# Edits to a minibinder against the Gaiavirus minor tail protein

The target was the minor tail protein of Gaiavirus.

Target sequence: MRTRTLEVIAPITPDMEVDVLRWLNRESFEIMAEDRGLMVIDYIETELDPKTISRESRELMPDARWVEFKVVCKYQPEIEELLNQHLGRQDD

Starting binder sequence: SLTYKIFLTFEDGKLIAKVYDENNEEKEKPVELDDKGRAIIKIDGDKVVLPASPDKDYFFIVRFN

Predicted structure:
Amino acid sequence: MRTRTLEVIAPITPDMEVDVLRWLNRESFEIMAEDRGLMVIDYIETELDPKTISRESRELMPDARWVEFKVVCKYQPEIEELLNQHLGRQDD
Amino acid sequence: SLTYKIFLTFEDGKLIAKVYDENNEEKEKPVELDDKGRAIIKIDGDKVVLPASPDKDYFFIVRFN
């Protein structure tokens, strides 16, 4: 099975939180994955240590908590079969 | 992997997206709103869907692996 990972790092301030969580959620990432011929198989939210964010970015959003949305995907079954036929089966 | 910084703002009632690569070089990218008010941004053949609001500026870091 072939997998791919999408990572989104978003600053979230209190006045953004409702809007961000409405659009940055598993359903939203399923839409992005489908457009790429992918299916979401895992969805992980991780709050990041601000020290891992560049000073420039932190200065633009000084009150934000920083969240990484990590999305693990596999190819849709019909596409994985085509890839197996043309490129050989991958070990999982 | 490729990493982009994306700034979203409304100017004169239009959604503007500024996309920067890892070298802080600006990329011109088409941006659209969908019927739910989300920003649709195409970067190198990939589509990114992000929240947008006419009364807020948003900043995102997006990484493709």

All structures and effects described here are computed predictions, and none has been checked by experiment.

## Trial 1: K36N and R63P

Binder Lys36, in a loop, grazed target Trp23, while Arg63, in strand 7, paired its backbone with target Glu7 and formed a salt bridge to it. Relative to the starting design, the first incumbent, predicted affinity was lowered. No reliable pose emerged. Proline lacks an amide hydrogen and probably disrupted the strand pairing, although K36N may have contributed.

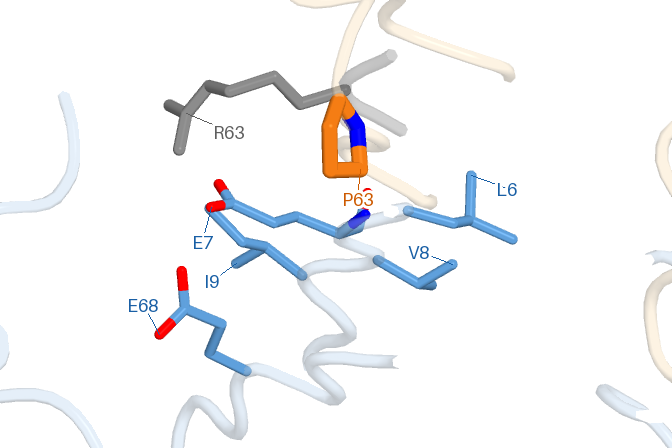
R63P near target Glu7, with the variant overlaid on the earlier pose; in all close-ups the old side chain is gray, the new one orange and target residues blue. These views use one predicted model apiece and draw its polar contacts as dashes; the text follows the consensus of the predictions, so the two can differ.

## Trial 2: K56E and F59H

Binder Lys56 bonded to the backbone of target Asp15 and formed a salt bridge with Asp19; Phe59 rested against target Pro11, Ser57 and Trp66. The variant had lower predicted affinity than the incumbent. Its placement was uncertain. Glutamate would plausibly repel the aspartates, and histidine offers a less hydrophobic ring.

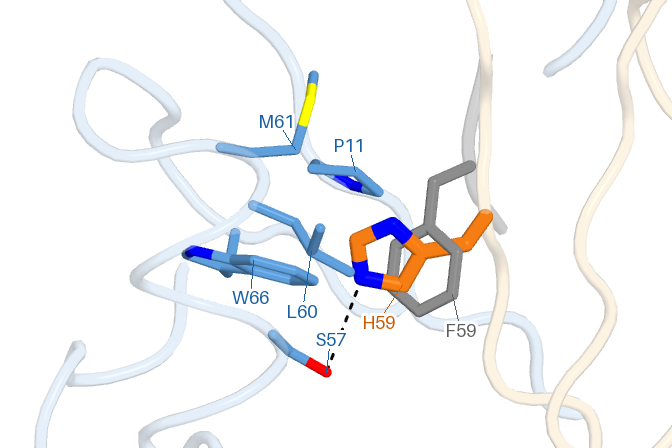
F59H with target Pro11, Ser57 and Trp66.

## Trial 3: P51F and R63K

Binder Pro51, in a loop, lay against target Trp23 and Leu24, and Arg63 engaged target Glu7. After these edits, predicted affinity was much lower. The binder could not be placed with confidence. Phenylalanine may have crowded the helix or loosened the loop, and lysine may have replaced arginine poorly despite its matching charge.

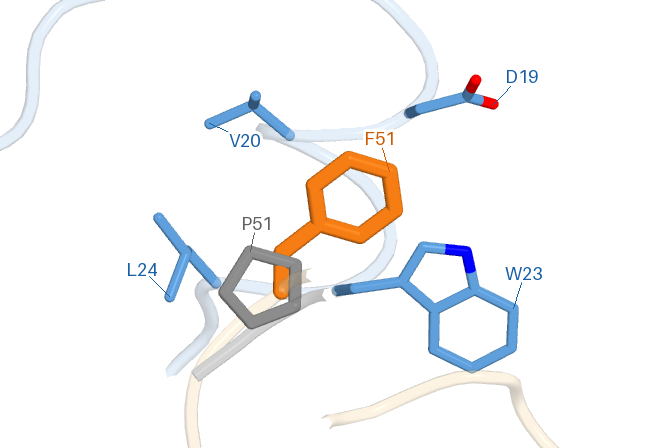
P51F with target Asp19, Val20, Trp23 and Leu24.

## Trial 4: S53N and D57N

Binder loop residues Ser53 and Asp57 had no stable contact with the target. With both changed to asparagine, the binder was predicted to hold the target far more firmly, and the variant became the incumbent.

Asn53 hydrogen-bonded to target Asp19, while Asn57 remained free. Binder Lys36 and Arg38 gained salt bridges to target Glu27, although Lys56 lost its bridge to Asp19 and binder Asp46 approached the like-charged target Asp35. The new bonds and the removal of a negative charge may both have suited this acidic surface.

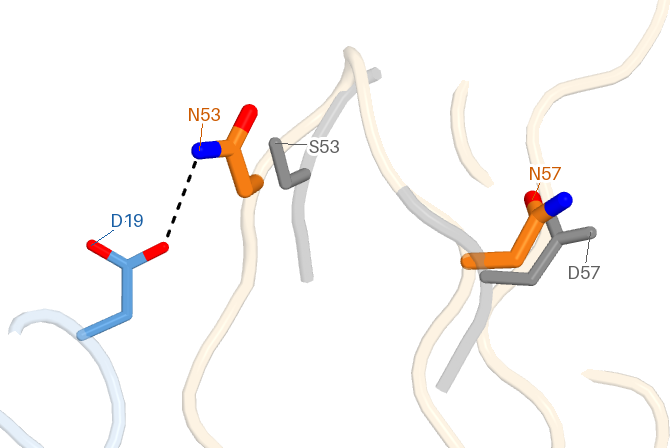
S53N and D57N with target Asp19.

## Trial 5: D46P and F59E

Binder Asp46, in strand 6, lay by target Asp35 and Arg36, and Phe59 contacted target Pro11 and Trp66. The edits left the predicted hold much looser than the incumbent's. There was no dependable pose. Proline may have distorted the strand, and glutamate would put a charge against nonpolar rings.

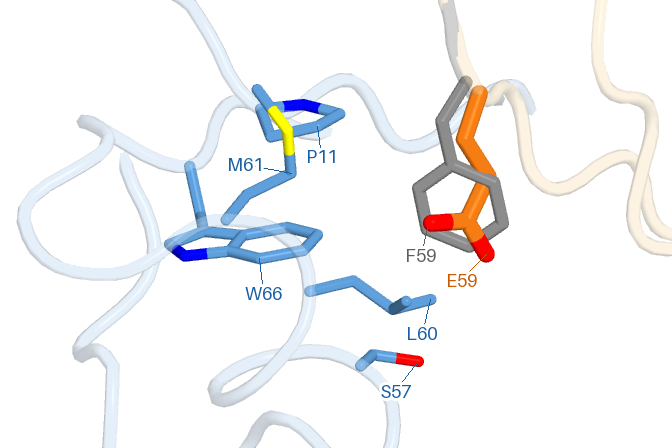
F59E near target Pro11 and Trp66, with the variant overlaid on the earlier pose.

## Trial 6: F60M and R63K

Binder Phe60, in strand 7, covered target Val8 and Ala10, and Arg63 paired with target Glu7. When both edits were introduced, predicted affinity fell sharply. The complex was poorly defined. Flexible methionine may have covered the target strand less well than a ring, but R63K had also featured in an earlier large loss.

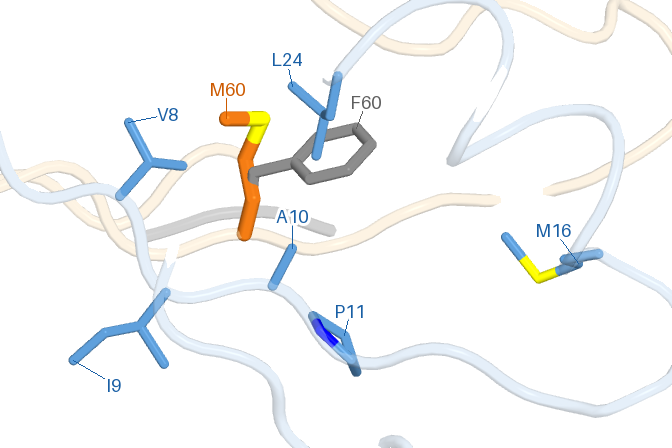
F60M with target Val8, Ala10 and neighbouring residues.

## Trial 7: L50K and F64L

Binder Leu50 touched target Val8, and Phe64 lay against target Leu6 and Arg36. Relative to the incumbent, predicted affinity was greatly lowered. Lys50 lay on target Trp23 instead, Leu64 only brushed target Thr5 and Leu6, and both salt bridges to target Glu27 disappeared. Reduced hydrophobic cover along the target strand was a likely cause.

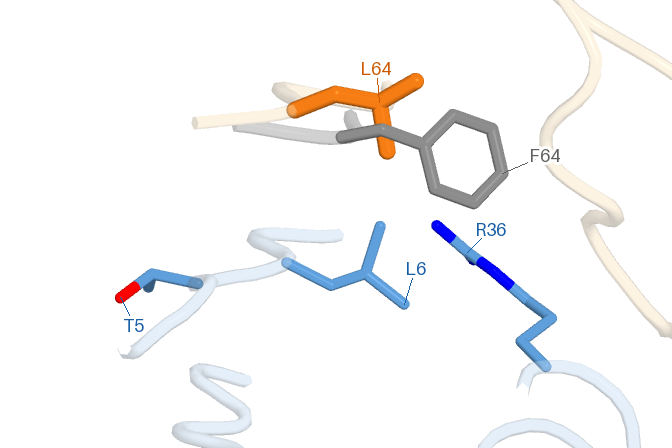
F64L with target Thr5, Leu6 and Arg36.

## Trial 8: K5Y and F59H

Binder Lys5, in strand 1, formed a salt bridge with target Glu56, and Phe59 contacted target Pro11 and Trp66. The variant had far lower predicted affinity than the incumbent. Tyr5 merely grazed target Ser54 and Ser57, while His59 left Pro11 and Trp66 and hydrogen-bonded to Ser57. That bond apparently could not replace the lost charge pair and aromatic contact.

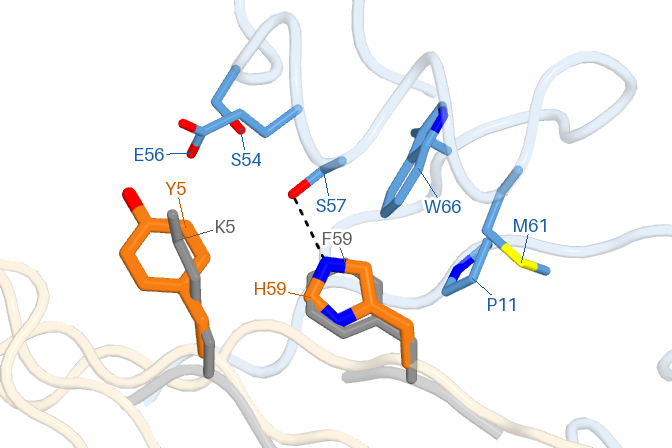
F59H and K5Y with target Pro11, Glu56, Ser57 and Trp66.

## Trial 9: R63A and F64Y

Binder Arg63 engaged target Glu7, and neighbouring Phe64 touched target Leu6 and Arg36. After these edits, predicted affinity was much lower. No trustworthy pose was obtained. Alanine can keep backbone pairing but not a salt bridge, so the arginine side chain may have mattered; the tyrosine hydroxyl may also have fitted poorly.

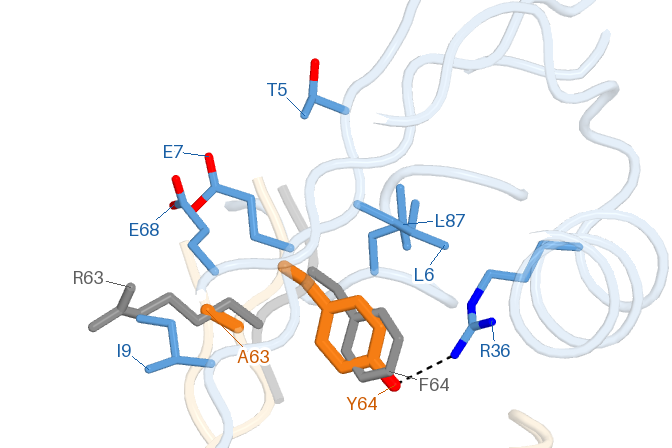
R63A and F64Y with target Leu6, Glu7 and Arg36.

## Trial 10: K36L and L50V

Binder Lys36 lay along target Trp23 and formed a salt bridge with Glu27, while Leu50 touched target Val8. With these edits, the binder was predicted to hold the target much less firmly. Its position was unresolved. Leucine cannot pair with Glu27, and the shorter valine may have fallen short of Val8.

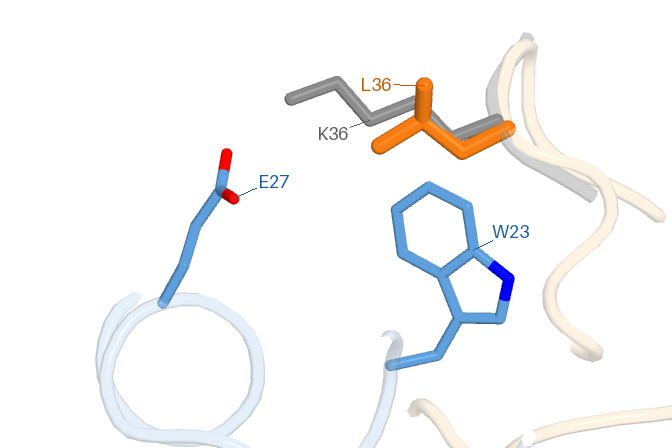
K36L near target Trp23 and Glu27, with the variant overlaid on the earlier pose.

## Trial 11: N23D and D46N

Binder Asn23, in a loop, made no lasting target contact; Asp46 touched target Arg36 but sat near the negative Asp35. The edits left the predicted hold tighter, and this variant became the incumbent.

Asp23 stayed out of contact, while Asn46 and the backbone of binder Gly45 hydrogen-bonded to target Arg36. Binder Ser1 and Leu2 also engaged target Arg89 and Leu87, respectively. The neutral amide probably relieved repulsion from Asp35, although it was not tested apart from N23D.

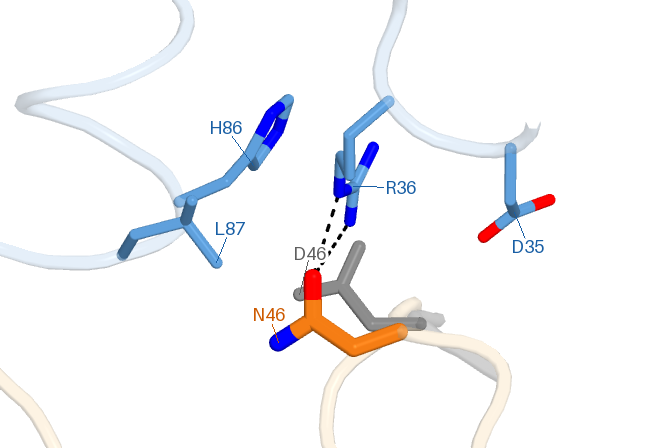
D46N with target Asp35, Arg36, His86 and Leu87.

## Trial 12: K47M and V62L

Binder Lys47 lay against target Asp35 and bonded to it through its own backbone; Val62 only skimmed target Glu7 and Val8. When both edits were introduced, predicted affinity fell steeply. Met47 contacted target Ile31 and Asp35, and Leu62 reached target Leu6. However, binder Arg38 lost its salt bridge to target Glu27, and Val49 left Ile31. These changes did not clearly explain so large a decline.

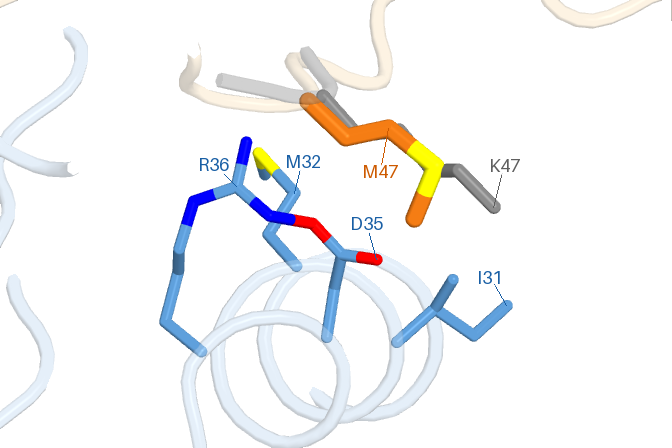
K47M with target Ile31, Met32, Asp35 and Arg36.

## Trial 13: R38N and R63K

Binder Arg38, in strand 5, lay on target Trp23 and formed a salt bridge with Glu27, while Arg63 paired with target Glu7. Relative to the incumbent, predicted affinity was greatly lowered. The binder adopted a different pose, with Asn38 faintly touching target Glu56 and Leu60, and Lys63 bridging to target Asp19. The two arginines together may have fixed the original orientation.

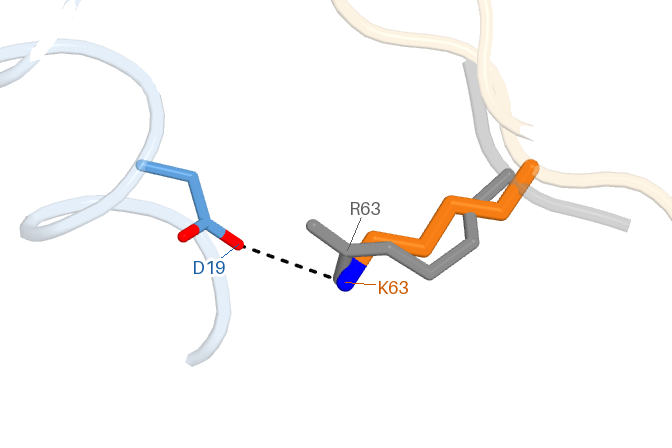
R63K with target Asp19, with the old binder overlaid on the new pose.

## Trial 14: K47E and N53S

Binder Lys47 contacted target Asp35, and Asn53 hydrogen-bonded to target Asp19. The variant had similar predicted affinity to the incumbent, which was retained.

The pose shifted: Glu47 formed a salt bridge with target Arg36, Ser53 made no stable contact, and binder Lys56 regained its bridge to Asp19. Binder Ser1 and Leu2 lost their contacts, and Lys36 its salt bridge. Gains and losses apparently balanced, so Asn53 was not indispensable in this setting.

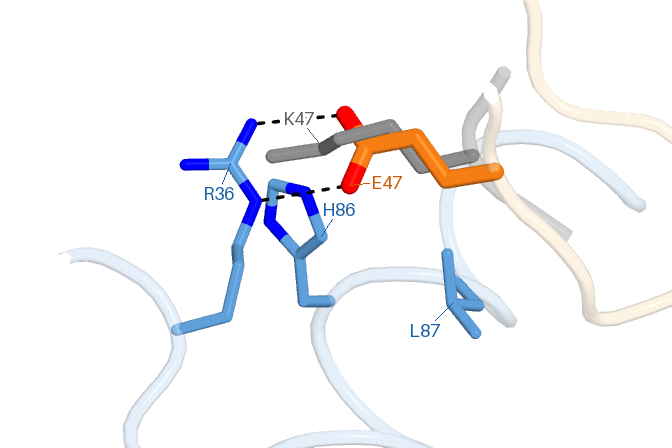
K47E with target Arg36, His86 and Leu87, with the old binder overlaid on the new pose.

## Trial 15: F7I and F59Y

Binder Phe7, in strand 1, touched target Leu60, and Phe59 contacted target Pro11, Ser57 and Trp66. After these edits, predicted affinity was lower. Ile7 lost contact with the target. Tyr59 kept the old contacts, added target Leu60 and Met61, and hydrogen-bonded to Ser57. Either the missing ring at position 7 or the cost of accommodating a hydroxyl may have outweighed these additions.

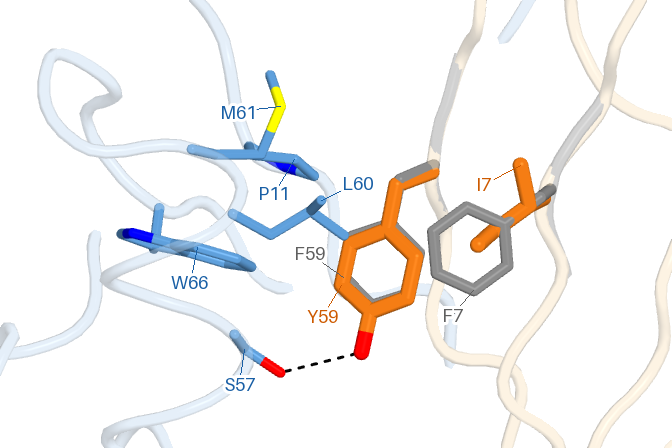
F59Y and F7I with target Pro11, Ser57, Leu60, Met61 and Trp66.

## Trial 16: V49M and V62F

Binder Val49 sat against target Ser28, Ile31 and Met32, and Val62 lightly touched target Glu7 and Val8. With these edits, the binder was predicted to hold the target about as firmly, and the incumbent stayed. Met49 kept Ile31 and Met32, Phe62 reached target Leu6, and binder Asn46 moved its hydrogen bond from target Arg36 to Asp35. Both sites seemed to tolerate larger hydrophobic residues, so added bulk at position 62 was unlikely to explain trial 12 alone.

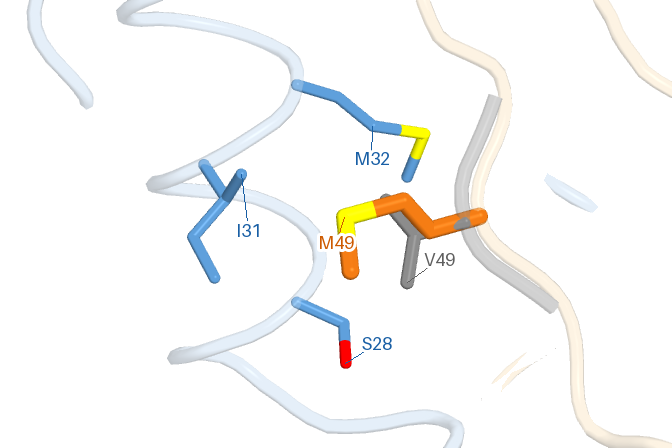
V49M with target Ser28, Ile31 and Met32.

## Trial 17: K29Y and K42R

Binder Lys29, in strand 3, and Lys42, in strand 5, had no persistent target contacts. The edits left the predicted hold tighter, and the variant became the incumbent. Tyr29 remained out of contact, whereas Arg42 formed a salt bridge with target Asp35. Arginine's longer reach probably helped, although an indirect effect of Tyr29 could not be excluded.

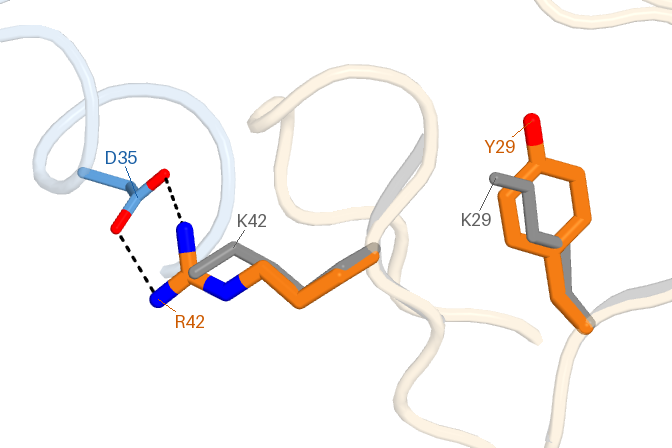
K42R and K29Y with target Asp35.

## Final design

The best design came from trial 17 and carried N23D, K29Y, K42R, D46N, S53N and D57N. Its predicted affinity was far above that of the start, and its interface was modelled with confidence.

Final binder sequence: SLTYKIFLTFEDGKLIAKVYDEDNEEKEYPVELDDKGRAIIRIDGNKVVLPANPDKNYFFIVRFN

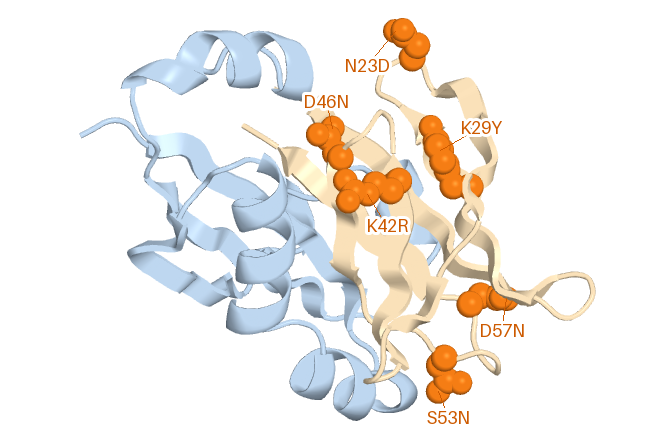
The final complex, with the target pale blue, the binder pale orange and side chains that differ from the start as orange spheres.

## What the target wants from a binder

The predictions favored a binder strand paired with target Thr5, Glu7 and Ile9 through the backbones of Asn65, Arg63 and Ile61. Hydrophobic binder residues surrounded this pairing: Phe59 on target Pro11 and Trp66, Phe60 and Leu50 on Val8, Phe64 on Leu6, Phe7 on Leu60, and compact Pro51 on Trp23 and Leu24.

Acidic target residues were best met by positive or neutral polar binder groups: Lys5 at Glu56, Lys36 and Arg38 at Glu27, Arg42 and Asn46 near Asp35, and Asn53, Lys56 and Tyr58 around Asp15 and Asp19. Binder positions 49 and 62 tolerated larger hydrophobic side chains, and position 47 accepted glutamate in a shifted pose.

The predictions disfavored proline in the contacting strands, replacement of binder Phe59 or Arg63 even by close relatives, smaller or charged residues at the hydrophobic contacts, and loss of the positive charges facing target Glu27. Because every trial combined two edits, these preferences remain inferences about individual positions.